The starting design was an antibody Fv modelled against a Tenascin-X-like protein from Sauria. It sat across the target's strands, with both chains contributing. Residues are numbered sequentially along each chain shown.

Target: LSVLDVTSDSVRLYWTVPTGSFDSFLVQYKDADGQPQALPVEGSSREVTVNNLAPSRRYKFNLYGVSGRKRSSPLSTDATTASLT

Starting design: VH: EVQLVESGGGLVQPGGSLRLSCAASGFTLRNDFTHWVRQAPGKGLEWVAVVLPSVSLTNYADSVKGRFTISADTSKNTAYLQMNSLRAEDTAVYYCSRYDQQSPDKRFYWGQGTLVTVSS VL: DIQMTQSPSSLSASVGDRVTITCRASQDIWVLFAWYQQKPGKAPKLLIYSTSKLASGVPSRFSGSRSGTDFTLTISSLQPEDFATYYCQQLDLFTFALTFGQGTKVEIK

Backbone model:
Amino acid sequence: LSVLDVTSDSVRLYWTVPTGSFDSFLVQYKDADGQPQALPVEGSSREVTVNNLAPSRRYKFNLYGVSGRKRSSPLSTDATTASLT
Amino acid sequence: EVQLVESGGGLVQPGGSLRLSCAASGFTLRNDFTHWVRQAPGKGLEWVAVVLPSVSLTNYADSVKGRFTISADTSKNTAYLQMNSLRAEDTAVYYCSRYDQQSPDKRFYWGQGTLVTVSS
Amino acid sequence: DIQMTQSPSSLSASVGDRVTITCRASQDIWVLFAWYQQKPGKAPKLLIYSTSKLASGVPSRFSGSRSGTDFTLTISSLQPEDFATYYCQQLDLFTFALTFGQGTKVEIK
Repeated sequence: LSVLDVTSDSVRLYWTVPTGSFDSFLVQYKDADGQPQALPVEGSSREVTVNNLAPSRRYKFNLYGVSGRKRSSPLSTDATTASLT
Repeated sequence: EVQLVESGGGLVQPGGSLRLSCAASGFTLRNDFTHWVRQAPGKGLEWVAVVLPSVSLTNYADSVKGRFTISADTSKNTAYLQMNSLRAEDTAVYYCSRYDQQSPDKRFYWGQGTLVTVSS
Repeated sequence: DIQMTQSPSSLSASVGDRVTITCRASQDIWVLFAWYQQKPGKAPKLLIYSTSKLASGVPSRFSGSRSGTDFTLTISSLQPEDFATYYCQQLDLFTFALTFGQGTKVEIK
């Protein structure tokens, strides 16, 4: 799980699946107000954009692979949004 | 503006079937959760099912598993609840509700409800 | 299995009173909370979403808060139009199942 791009209000994440496959993915993070959020992603996808973030703020993202009712151990990354200009 | 309109309710005998529809406007159902929630007369709210078409996610309350199927037709921007093997306890007003996972306004929108009566 | 207990099931209060309604989750997990007001014959009306955010058009006398597994709706000064039934709702951020509290009927004392 890595950061592909950032803006002042969004973060673009990407990842690889070295072996196997998943039915879907789940990205969990805390939003600009500190509230927990989750974003399901198609199992064919390897990237996602997380929107509605505050500028100049550090966010932690956890990625889970989902297969049936099971979830993988999370992969984590941090990103800091860009400042406003 | 976001608008949800439920339809398909009516009177049906026990063991019968009905299909409810939730037509959406002002947003696309592919990227939003659609929930069905019901309320029996004089009772509280009870969650029934959820669908997120983009990842083919569905989930059901235990009380309806195996009898109800939630689905969506994104080309018609409409979600459906297929109700089979209906019982008297399924009698309720059925609401559809939308949750937008990436909107700045992350809140649930509700339709007006459609009445389903299961009675001999 | 997430269970949620809403209390009280009913209360009587006077106009101007401070009213507090609580929902307690059985586990400390990733969930979002909302609060709804419902009057007879009407669909539920969203009051509070994302635990503490006021929905558009909702008076500032309504507020929401969280302490651990306890989620609280407060009406700071009860008005005649606030006599209704209130429901808490949680959204499970792993399964996306909703759970509603049993409801709290607020009546005129």

Heavy F33, L52 and V55 gathered around target P40, and heavy R30 formed a salt bridge with target E42. Light W30, L93, F94 and F96 covered the neighbouring strand surface, while light K53 paired with target D33. All structures and binding outcomes here were computed, with no measurements behind them.

Trial 1 combined heavy S54F with light L32Y, F94K and F96K. S54 grazed target E42 and L32 grazed Q35 to Q37; F94 lay against target Q28, Y64 and R71, and F96 against L26, A38 and P40. These substitutions yielded a far looser predicted binder, with no reliable pose. Putting lysines where aromatic rings had packed was plausibly costly, though none was tested alone.

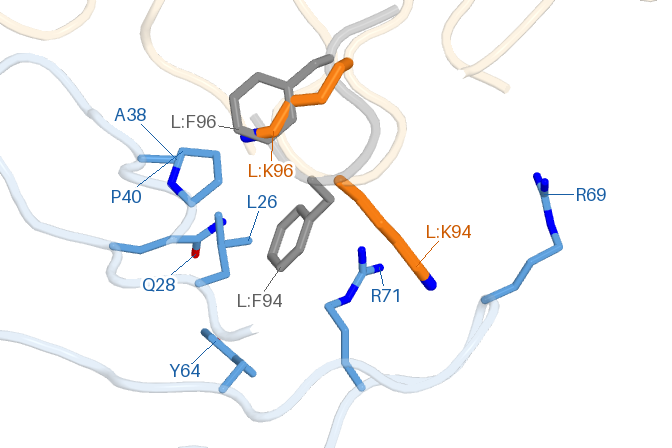
Light F94K and F96K, overlaid on the earlier pose near target L26, P40 and R71, with old side chains gray, new ones orange and target residues blue. Only one of the repeated predictions is pictured each time, with dashes for its possible hydrogen bonds; the text counts only contacts that most of the models share.

Trial 2 made heavy S54H, Q102Y and P104N and light K53Y. S54 and P104 were marginal contacts, Q102 touched target L39 and made a backbone hydrogen bond to N52, and K53 held its salt bridge. Predicted binding held steady against the parent sequence, which was retained. H54 packed against target E42, Y102 kept only L39, and N104 and Y53 hydrogen-bonded to N52 and D33 respectively. Gains and losses may have balanced.

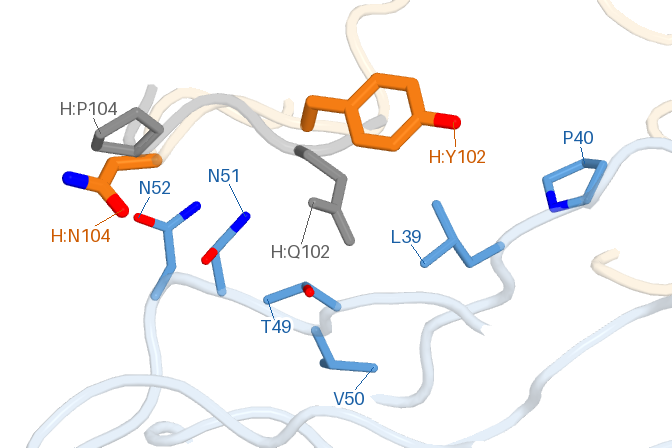
Heavy Q102Y and P104N near target L39 and N52.

Trial 3 introduced heavy F33L and P104K and light T51A, where the old residues touched target P40, brushed N52 and hydrogen-bonded to Q35, respectively. The variant showed essentially unchanged predicted binding and was not kept. K104 packed against target N52, but the P40 contact and Q35 bond went, as did heavy Q101's contact with L39. Those contacts seemed dispensable, or were compensated.

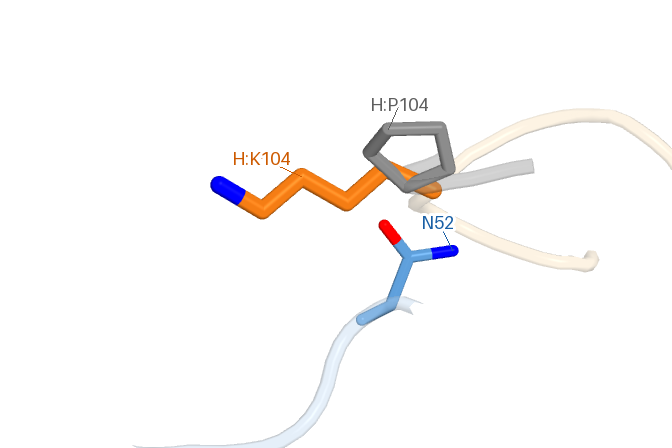
Heavy P104K beside target N52.

Trial 4 paired heavy Q101H with light V31A. Q101 rested on target L39, and V31 just reached P36. With these substitutions, the model appeared to bind more tightly, and it became the parent sequence. Both new residues made only glancing contacts, but light W30 gained a hydrogen bond to the target Q37 backbone and light F94 reached L26. The benefit may have come from better seating of the light loops.

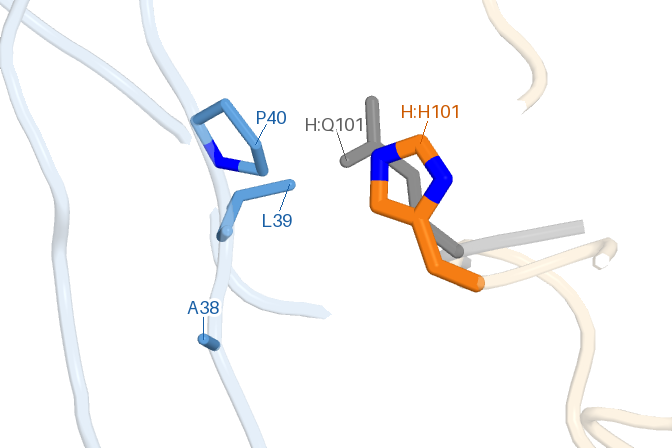
Heavy Q101H near target A38, L39 and P40.

Trial 5 tried heavy S103R and K106W with light L93P. S103 skimmed target N52 and K106 lay on Q37; L93 covered P36 to A38 and hydrogen-bonded through its backbone to Q28. The changes left the predicted hold far looser than the parent sequence's, and no dependable pose emerged. Proline could have distorted the light loop, although the bulky heavy substitutions were also suspects.

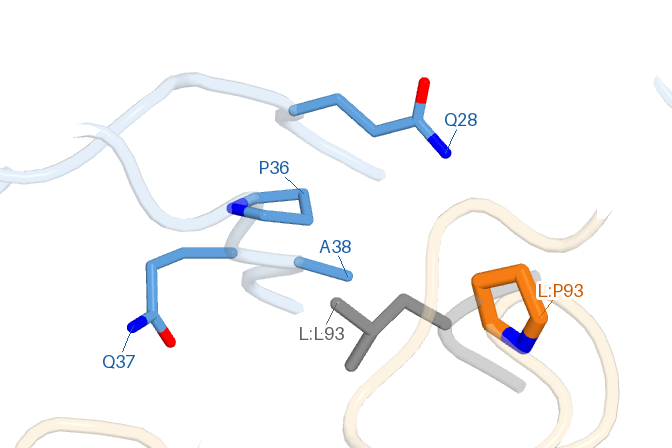
Light L93P near target Q28 and P36 to A38.

Trial 6 made heavy R30M and V55I. R30 paired with target E42, and V55 spanned P40 to E42. This yielded a predicted binder equivalent to the parent sequence, which stayed. M30 lost contact, while I55 kept target P40 and E42. The salt bridge apparently mattered little, as is common for exposed ion pairs.

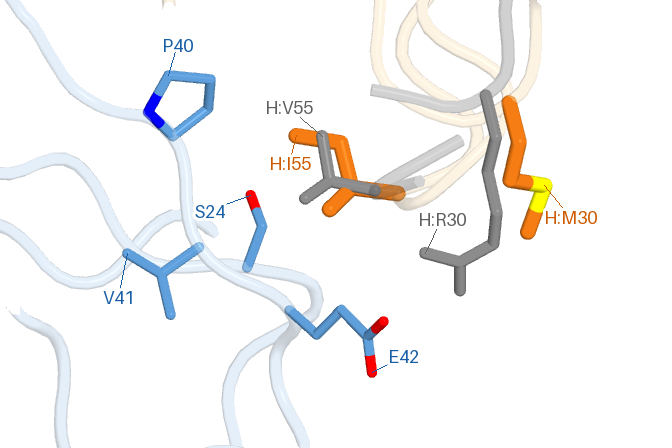
Heavy V55I and R30M near target P40, V41 and E42.

Trial 7 combined heavy F33Y, at the target P40 contact, with light L32F and L93T, whose old side chains respectively skimmed and packed against the stretch around P36. Predicted binding deteriorated sharply, leaving no trustworthy pose. A ring at light 32 may have crowded the strand, or threonine may have covered it poorly.

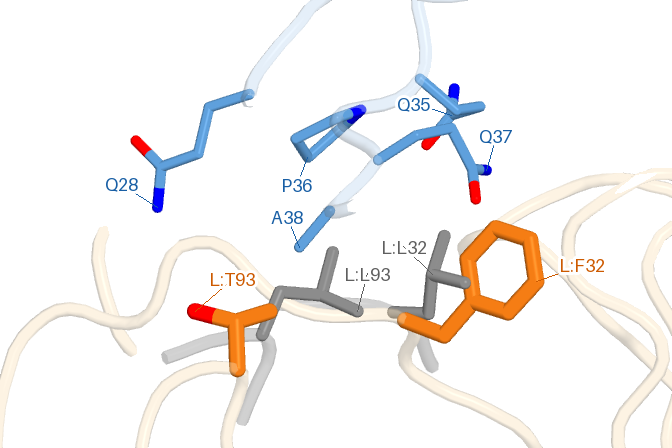
Light L93T and L32F near target Q28 and Q35 to A38.

Trial 8 introduced heavy L57I and S103A with light L32Q and F96W. L57 had no stable contact, S103 and L32 were marginal, and F96 touched target L26, A38 and P40. The variant showed better predicted binding and became the parent sequence. Heavy I57 and H101 now packed against target P40, light W96 covered A38 and P40, and A103 remained marginal. Light Q32 hydrogen-bonded to target Q37 and the P36 backbone, while light F94 traded Q28 and Y64 for V66. Enclosing the nonpolar proline ring and satisfying a strand edge probably helped, though no substitution was isolated.

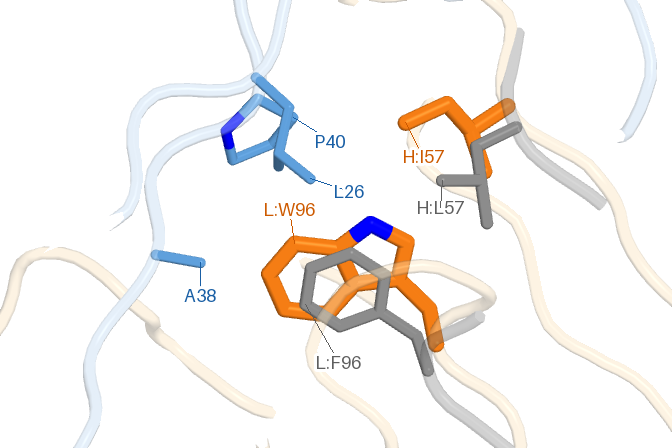
Light F96W and heavy L57I near target L26, A38 and P40.

Trial 9 made heavy S54G, I57L and K106L with light L93I. S54 grazed target E42, I57 touched P40, K106 touched Q37, and L93 bridged Q28 and P36 to A38. With these, the model appeared to bind much less tightly. I93 kept its packing but lost the Q28 bond, L57 left P40, and L106 retained only slight contact. Light Q32 lost its Q37 bond and light F94 left V66. Isoleucine's branch near the backbone may have shifted the light loop.

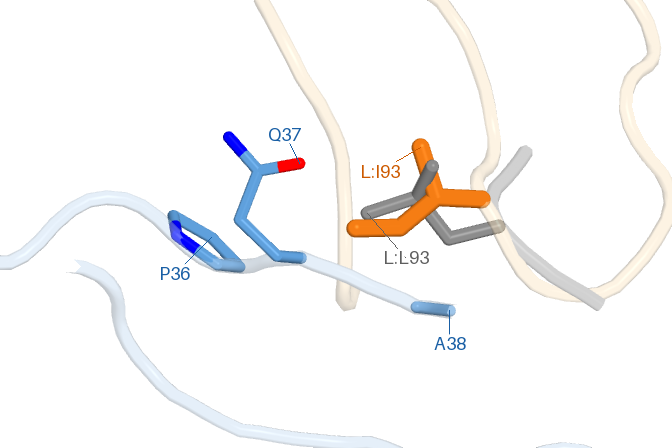
Light L93I against target P36, Q37 and A38.

Trial 10 combined heavy P104K and D105E with light F33Y. Only P104 touched the target, at N52. The substitutions left the predicted hold tighter, and this became the parent sequence. K104 merely brushed N52, E105 and Y33 made no steady contact, and heavy V55 and H101 lost target E42 and L39 respectively. The contacts did not explain the gain, and P104K had earlier appeared in a neutral combination.

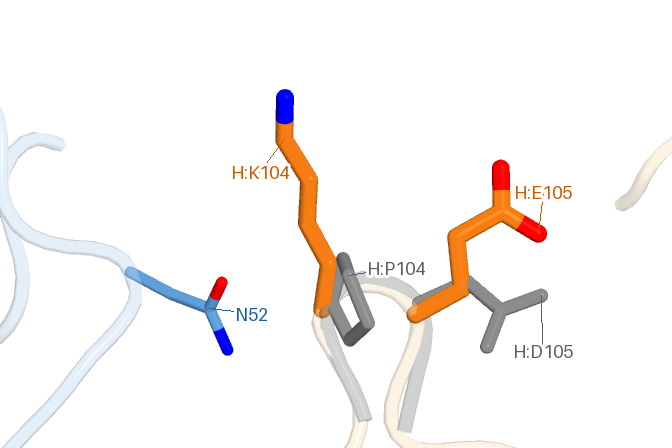
Heavy P104K and D105E near target N52.

Trial 11 made heavy D32F, T58I and R107P, all at positions without steady target contact. They yielded a predicted binder on a par with the parent sequence and were dropped. The new residues also stayed clear. Heavy V55 regained target E42 and heavy H101 and Q102 regained L39, while heavy K106 left Q37, shifts that apparently counted for little overall.

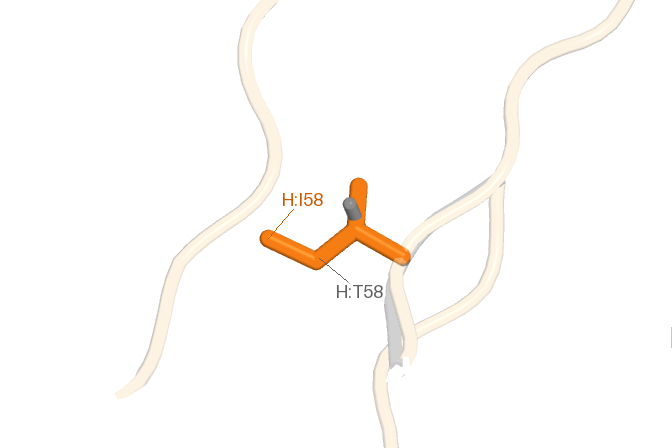
Heavy T58I, with no target residue close enough to draw.

Trial 12 tried heavy I57Y, N59H and A103L. I57 packed against target P40, while N59 and A103 grazed R69 and N52. Predicted binding deteriorated relative to the parent sequence. H59 hydrogen-bonded to target R69, but heavy Y57 and V55 both left P40, light L93 lost its Q28 bond, and light F94 lost V66. A peripheral bond seemingly could not repay that central loss.

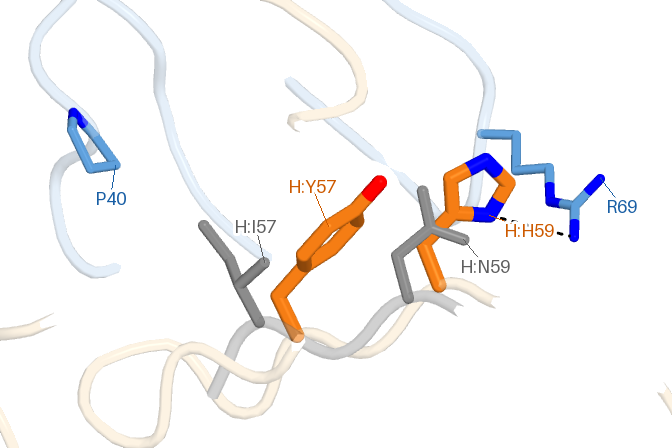
Heavy N59H and I57Y near target P40 and R69.

Trial 13 introduced light S50Y, L93M and W96L. S50 skimmed target Q35 and Q37, L93 held Q28 and P36 to A38, and W96 covered A38 and P40. The variant showed far poorer predicted binding. Y50 hydrogen-bonded to target D31 and Q37, but M93 lost Q28 and P36, and L96 lost contact altogether. Heavy I57 also left P40, and light F94 exchanged L26 and V66 for a backbone bond to R71. Again, new polar contacts apparently failed to replace central packing.

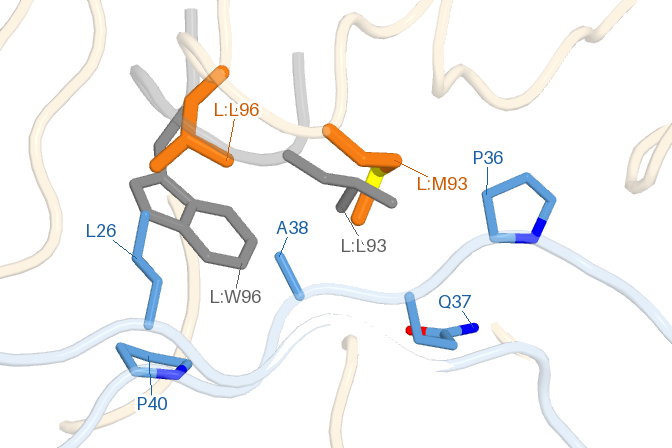
Light L93M and W96L near target L26, P36 to A38 and P40.

Trial 14 made heavy S54A, K104R and K106T. S54 and K104 brushed target E42 and N52, and K106 lay on Q37. With these, the model appeared to bind just as tightly, so the parent sequence stood. A54 stayed marginal, R104 hydrogen-bonded to N52, and T106 lost Q37, suggesting a tolerant rim.

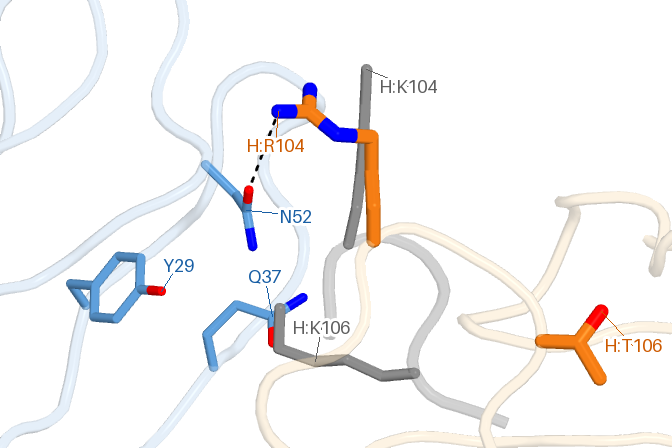
Heavy K104R and K106T near target Y29, Q37 and N52.

Trial 15 combined heavy V55I with light Q32K and F94G. V55 touched target P40 and V41, Q32 hydrogen-bonded to the P36 backbone, and F94 packed against L26, V66 and R71. The substitutions left the predicted hold looser. I55 added target E42, but K32 and G94 made only glancing contacts, heavy I57 left P40, and light K53 stopped packing against D33. Since V55I had been tolerated in trial 6, the light substitutions were the likelier cause.

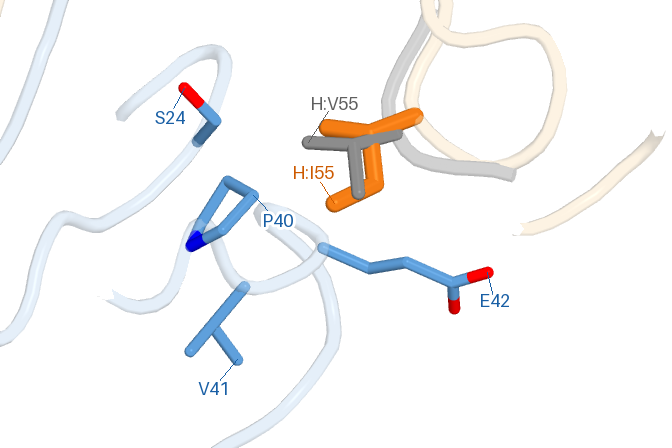
Heavy V55I near target S24 and P40 to E42.

The best design came from trial 10, carrying heavy L57I, Q101H, S103A, P104K and D105E and light V31A, L32Q, F33Y and F96W. Its predicted binding was far better than the start's, with moderate confidence in the interface.

Final design: VH: EVQLVESGGGLVQPGGSLRLSCAASGFTLRNDFTHWVRQAPGKGLEWVAVVLPSVSITNYADSVKGRFTISADTSKNTAYLQMNSLRAEDTAVYYCSRYDHQAKEKRFYWGQGTLVTVSS VL: DIQMTQSPSSLSASVGDRVTITCRASQDIWAQYAWYQQKPGKAPKLLIYSTSKLASGVPSRFSGSRSGTDFTLTISSLQPEDFATYYCQQLDLFTWALTFGQGTKVEIK

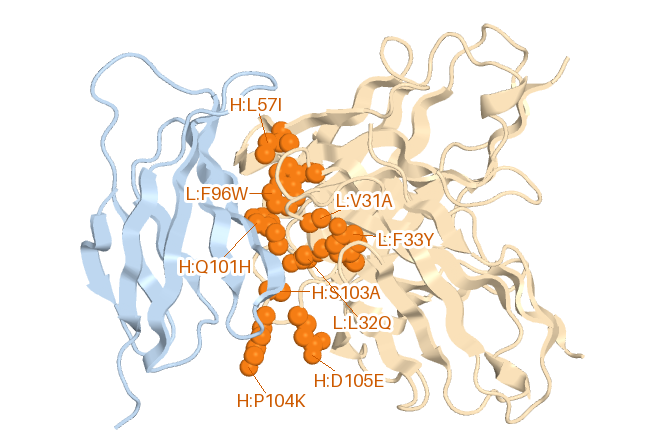
The final complex, with the target pale blue, the binder pale orange and side chains differing from the start as orange spheres.

The predictions favored enclosing target P40 with nonpolar and ring side chains, notably heavy V55, I57 and H101 and light W96. They also favored aromatics at light 30, against target Q28 to K30, and light 94, against L26, V66 and R71, with glutamine at light 32 bonding to the P36 backbone. Leucine at light 93 suited target P36 to A38 while its backbone bonded to Q28; every variant replacing it fared far worse, although always alongside other substitutions. Contacts with target E42 and N52 looked negotiable. The changes to avoid were those that put charged or smaller residues at light 94 and 96, disturbed light 93, or traded packing around P40 for hydrogen bonds at the rim.